The starting design was a 93-residue helical minibinder that lay against its target, a bacterial HPr family phosphocarrier protein, using its second and third helices.

Target sequence: MSKIEKDIVVMNKKGLHARPAVLFVQMADKFDVAVTIAKGEEQINGKSIMALLMLGAQYKTPLRVTIDGEDAQRAADAIEEFFAKQEEDLTP

Starting design: MSKKDKEKIFYKLFDDLEKEILELIDRAEKEGIDPDKLFAAADRILLKYLLKFNDLTDEGLEDDDEYEKLFKKLKKLIAEFEAELDKYADEAQ

On the binder's second helix, Phe39, Leu46, Leu47, Leu50 and Leu51 covered a largely hydrophobic patch formed by the target's Val22, Val25, Ile49 and Met50. Binder Asp43 hydrogen-bonded to target Ser48 and the backbone of Ile49 and Met50, while binder Arg44 paired with target Asp29. From the third helix, Phe71 rested on the target's Ala18, and Ile78 on its Met50, Leu53 and Met54. All structures and binding outcomes here were computed, and none was measured in an assay.

## Variant 1: positions 39 and 50

Swapping phenylalanine 39 to methionine and leucine 50 to histidine sharply decreased predicted affinity relative to the starting design. Phe39 had touched target Met50, and Leu50 had lain against target Val22 and Ile49, but the variant had no reliable pose. A polar ring may have suited that greasy surface poorly, though the swaps could not be separated.

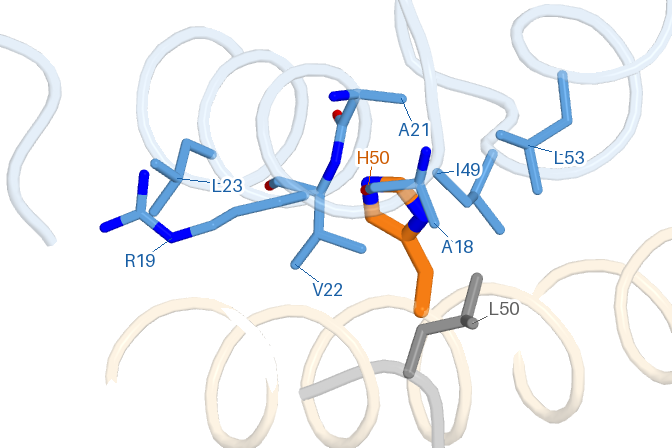
Leucine 50 to histidine, overlaid on the earlier pose near target Val22 and Ile49, with the old side chain gray, the new one orange and target residues blue. Throughout, dashed lines are the polar contacts of just the one model drawn; the discussion ignores those that don't recur across predictions.

## Variant 2: position 50

The binder bearing leucine 50 to arginine fell far short of the current lead, still the starting design, in predicted binding. No dependable pose emerged. Placing a charge against target Val22 and Ile49 probably cost hydration without offering a partner in return.

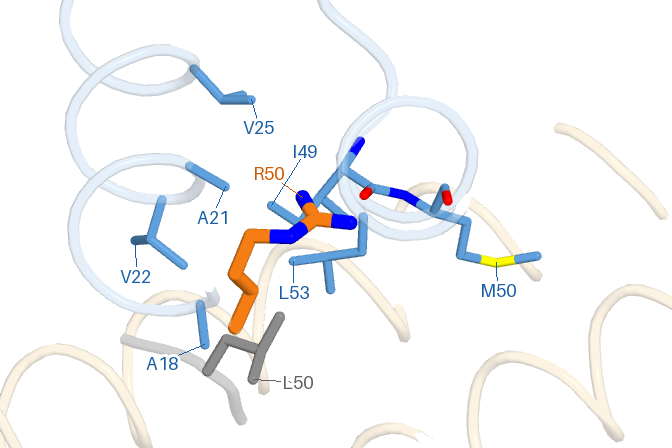
Leucine 50 to arginine, overlaid on the earlier pose near target Val22, Ile49 and Leu53.

## Variant 3: positions 47 and 57

With leucine 47 to glutamine and threonine 57 to asparagine, modelled recognition was much poorer, and the binder could not be placed with confidence. Leu47 had covered target Val25 and Ile49, whereas Thr57 had only grazed target Arg19. Losing the leucine seemed the likelier cause, but neither swap was tested alone.

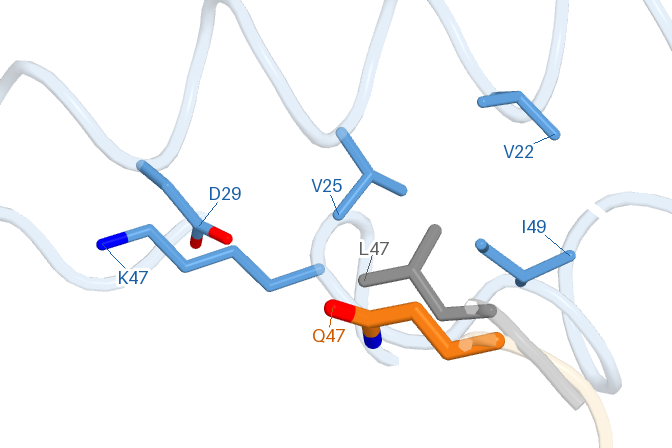
Leucine 47 to glutamine, near target Val25 and Ile49.

## Variant 4: position 46

Predicted affinity increased after swapping leucine 46 to valine, and this variant became the current lead. Both side chains touched target Ile49 and Met50, so the contacts did not explain the gain. The shorter one may have let the helix settle more comfortably.

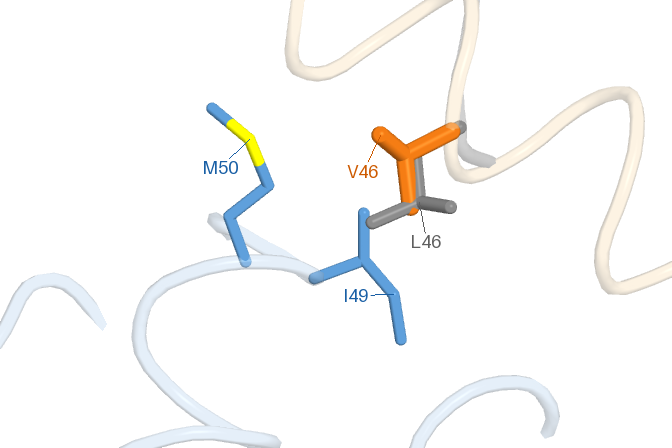
Leucine 46 to valine, beside target Ile49 and Met50.

## Variant 5: position 42

The binder carrying alanine 42 to phenylalanine underperformed the current lead in the predictions. The ring met target Met50, as alanine had, and found no new partner. It may have crowded a methionine already flanked by binder side chains.

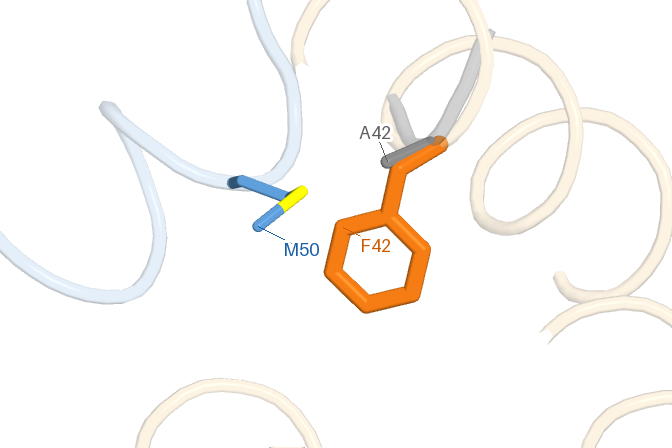
Alanine 42 to phenylalanine, beside target Met50.

## Variant 6: position 50

In the leucine 50 to glutamine variant, computed recognition was far poorer, with no trustworthy pose. The current lead's Leu50 touched target Val22, Ile49 and Leu53. Glutamine is neutral and not much larger, which suggested that polarity alone was enough to upset this site.

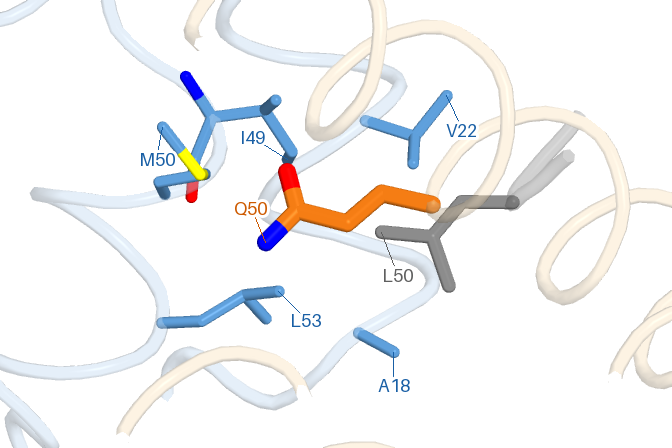
Leucine 50 to glutamine, overlaid on the earlier pose near target Val22, Ile49 and Leu53.

## Variant 7: positions 47 and 51

Predicted affinity dropped steeply following leucine 47 to arginine and leucine 51 to serine. Leu47 had contacted target Val22, Val25 and Ile49, with Leu51 also on Val22, and the variant found no convincing pose. Together the swaps presumably stripped too much hydrophobic cover from the patch.

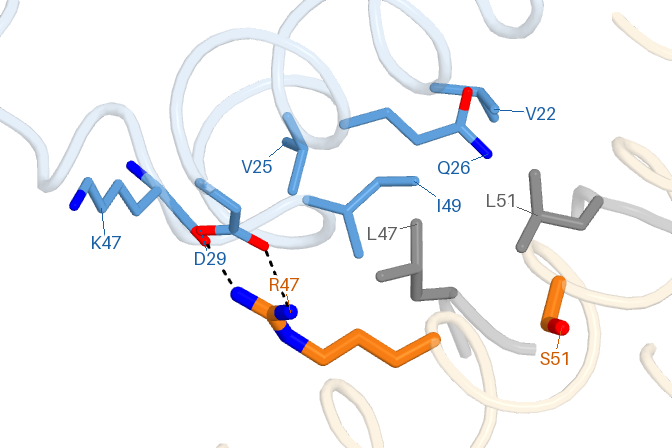
Leucine 47 to arginine and leucine 51 to serine, near target Val22, Val25 and Ile49.

## Variant 8: position 50

The binder with leucine 50 to methionine was predicted to perform like the current lead, which stayed in place. Methionine kept target Val22 and Leu53 and exchanged Ile49 for Ala18. A flexible, nonpolar chain apparently served as well as leucine.

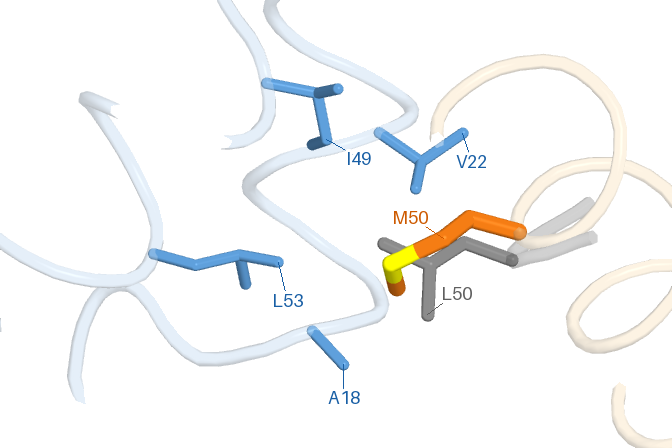
Leucine 50 to methionine, among target Ala18, Val22, Ile49 and Leu53.

## Variant 9: positions 46 and 50

With valine 46 to leucine and leucine 50 to histidine, modelled recognition was much poorer. No reliable pose remained to show the former packing on target Val22, Ile49, Met50 and Leu53. This sequence was simply the starting design with His50, so histidine appeared sufficient to disrupt docking.

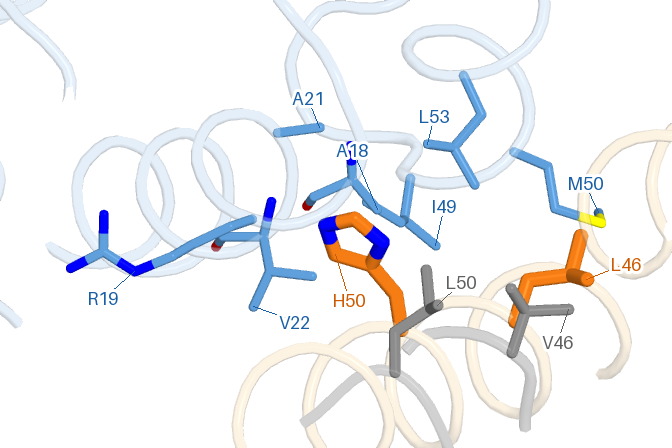
Valine 46 to leucine and leucine 50 to histidine, overlaid on the earlier pose near target Val22, Ile49 and Met50.

## Variant 10: position 71

Swapping phenylalanine 71 to glutamate greatly increased predicted affinity and gave a new current lead. Phenylalanine had only rested on target Ala18, while glutamate touched both His17 and Ala18 and hydrogen-bonded to the Ala18 backbone. Backbone amides at the start of a helix often welcome a carboxylate, which may explain the gain. Binder Tyr67 also reached target Ala18, and binder Leu74 reached target Leu53.

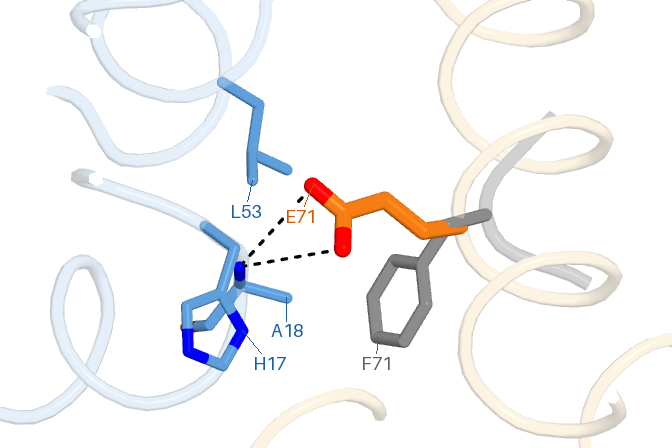
Phenylalanine 71 to glutamate, beside target His17 and Ala18.

## Variant 11: position 75

The binder bearing lysine 75 to leucine outperformed the current lead in predicted binding and replaced it. Lysine had lain on target Met54, whereas leucine met target Leu53, plausibly a better match for this nonpolar surface. Elsewhere, binder Asn54 gained a hydrogen bond to the target's Arg19 backbone, and binder Tyr67 traded packing on Ala18 for a hydrogen bond to His17. Binder Leu74 and Phe81 lost their contacts with Leu53 and Met50, respectively.

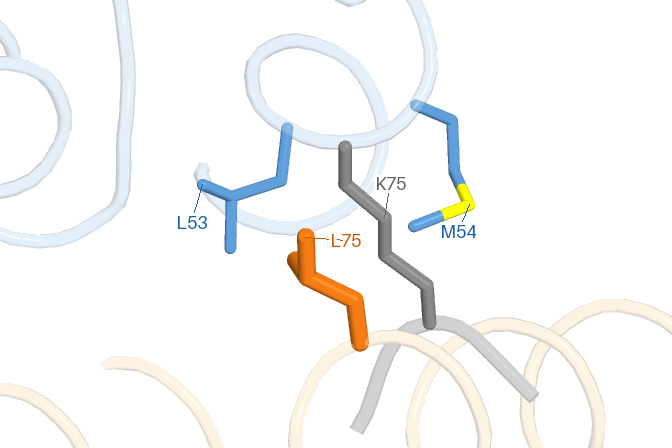
Lysine 75 to leucine, beside target Leu53 and Met54.

## Variant 12: position 43

In the aspartate 43 to glutamate variant, predicted recognition was far poorer. Glutamate kept the hydrogen bonds to target Ser48 and the backbone of Ile49 and Met50. However, binder Leu47 left target Val25, Asn54 lost its bond to Arg19, and Glu82 left Met50 as Phe81 returned to it. The longer side chain may have held its bonds only by displacing the helix.

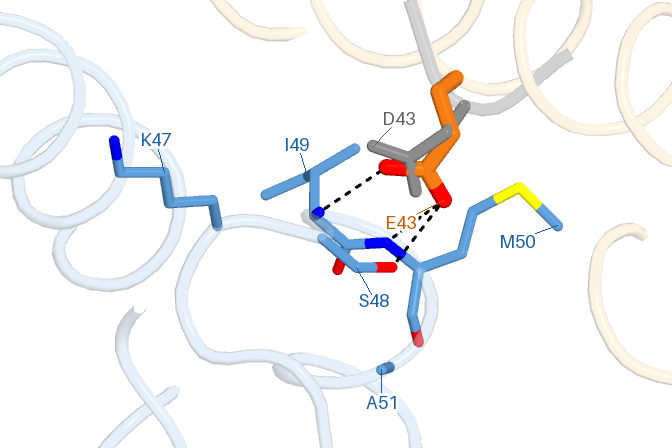
Aspartate 43 to glutamate, beside target Ser48, Ile49 and Met50.

## Variant 13: positions 50 and 79

Computed affinity fell sharply following leucine 50 to phenylalanine and alanine 79 to aspartate. The ring kept target Val22 but moved from Ile49 to Ala18, while position 79 only brushed target Met54 before and after. Binder Tyr67 lost its bond to His17, and binder Glu82 and Leu85 left Met50. Either the rigid ring or the new charge could have been responsible.

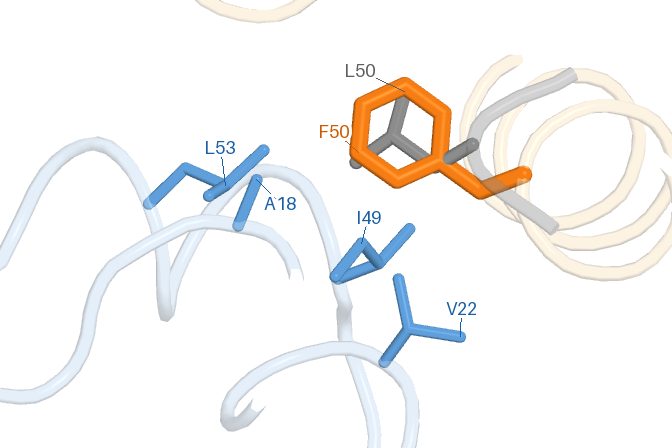
Leucine 50 to phenylalanine, near target Ala18, Val22 and Ile49.

## Variant 14: position 54

The binder with asparagine 54 to glutamine was predicted to underperform the current lead. Asparagine had bonded to the target's Arg19 backbone and touched Arg19 and Val22, but glutamine merely skimmed the area. The salt bridge from binder Asp58 to Arg19 also disappeared, as did binder Glu82's packing. Some new hydrophobic contacts formed elsewhere, yet the shorter amide seemed the better fit.

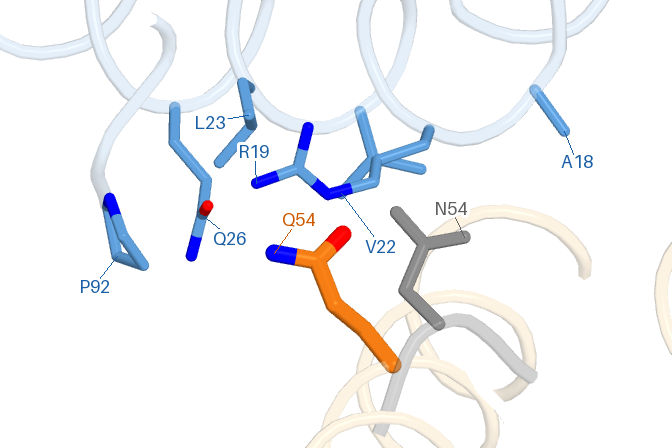
Asparagine 54 to glutamine, near target Arg19, Val22 and Gln26.

## Variant 15: position 51

In the leucine 51 to tyrosine variant, modelled recognition was about equal to that of the current lead, which was retained. Both residues touched target Val22 and Gln26, suggesting spare room at this edge of the patch.

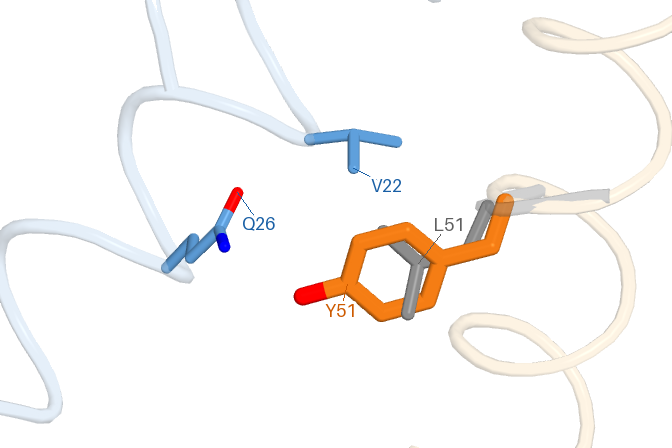
Leucine 51 to tyrosine, beside target Val22 and Gln26.

## Variant 16: positions 41 and 82

Predicted affinity rose after alanine 41 to lysine and glutamate 82 to methionine, and both were carried forward. Position 41 had no lasting target contact in either form. Met82 lay on target Met50 and Met54, as glutamate had, but without a charge. That better match was a plausible source of the gain, although no variant isolated it.

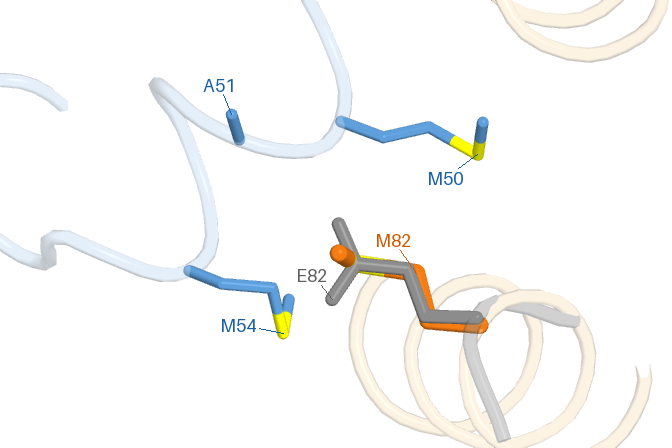
Glutamate 82 to methionine, beside target Met50 and Met54.

## Variant 17: position 78

The binder bearing isoleucine 78 to valine matched the current lead in the predictions and was not adopted. Valine still reached target Met50 and Met54, so isoleucine's extra carbon appeared dispensable.

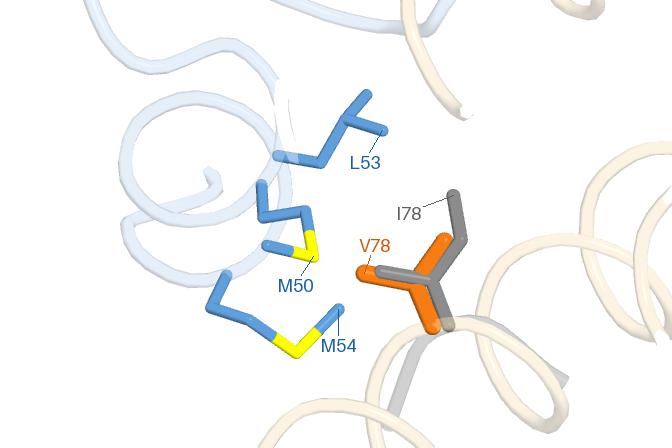
Isoleucine 78 to valine, near target Met50, Leu53 and Met54.

## Variant 18: position 51

With leucine 51 to methionine, computed recognition was essentially unchanged, and the current lead stood. Methionine kept target Gln26 but lost Val22, and binder Ile78 left target Met54. Those losses seemed to cost little.

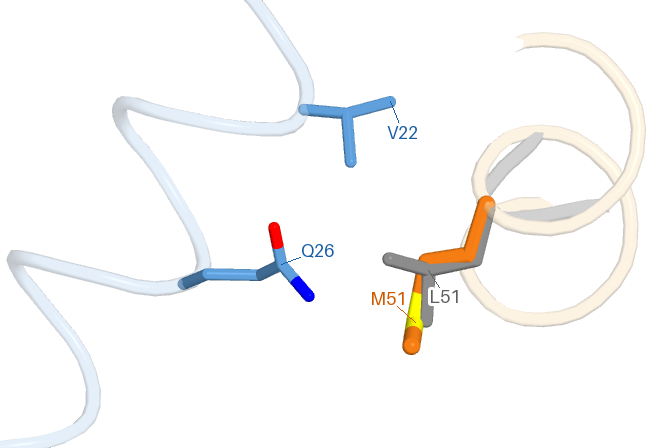
Leucine 51 to methionine, near target Val22 and Gln26.

## Variant 19: position 80

Predicted affinity was maintained following glutamate 80 to lysine, and the swap was not kept. Neither residue made steady contact with the target, which probably explained why reversing the charge mattered so little.

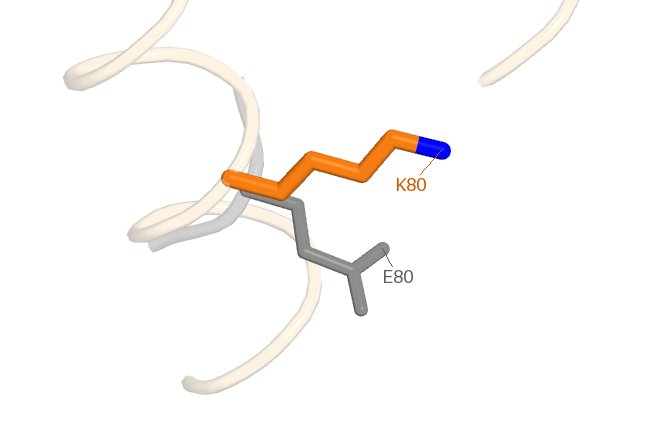
Glutamate 80 to lysine, with no target residue close enough to be drawn.

## The resulting design

The best design was variant 16, which combined Lys41, Val46, Glu71, Leu75 and Met82. It had a confidently modelled interface and was predicted to bind far better than the start.

Final design: MSKKDKEKIFYKLFDDLEKEILELIDRAEKEGIDPDKLFAKADRIVLKYLLKFNDLTDEGLEDDDEYEKLEKKLLKLIAEFMAELDKYADEAQ

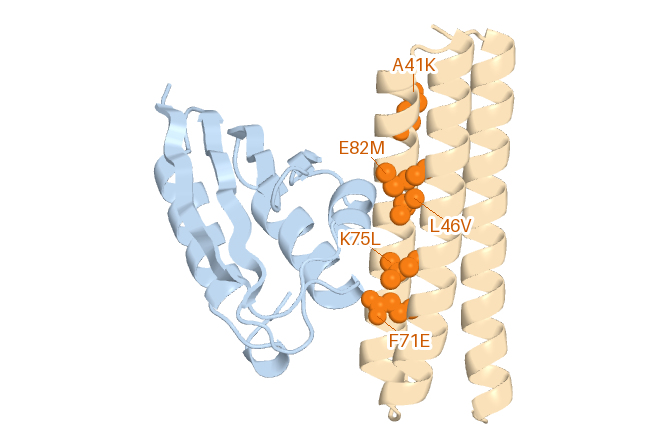
The whole final complex, with the target pale blue, the binder pale orange and side chains that differ from the start as orange spheres.

## What the target wanted

The predictions favored a hydrophobic center over the target's Val22, Val25, Ile49, Met50, Leu53 and Met54. Binder position 50 worked with leucine or methionine, and position 46 did better with valine than leucine. Leu47 appeared worth keeping, though it was only changed alongside other swaps. Leu75, isoleucine or valine at 78, and probably Met82 suited the target's Met50, Leu53 and Met54. Position 51 accepted leucine, tyrosine or methionine.

Around that center, the predictions favored polar groups of the right reach: binder Asp43 at target Ser48 and the adjoining backbone, Asn54 beside Arg19, and Glu71 at His17 and Ala18. Salt bridges from binder Arg44 to target Asp29 and binder Asp58 to target Arg19 were present but never tested directly. The changes predicted to hurt, and so best avoided, were polar or charged residues at 50, a bulky ring at 42, and lengthening Asp43 or Asn54 by even one carbon.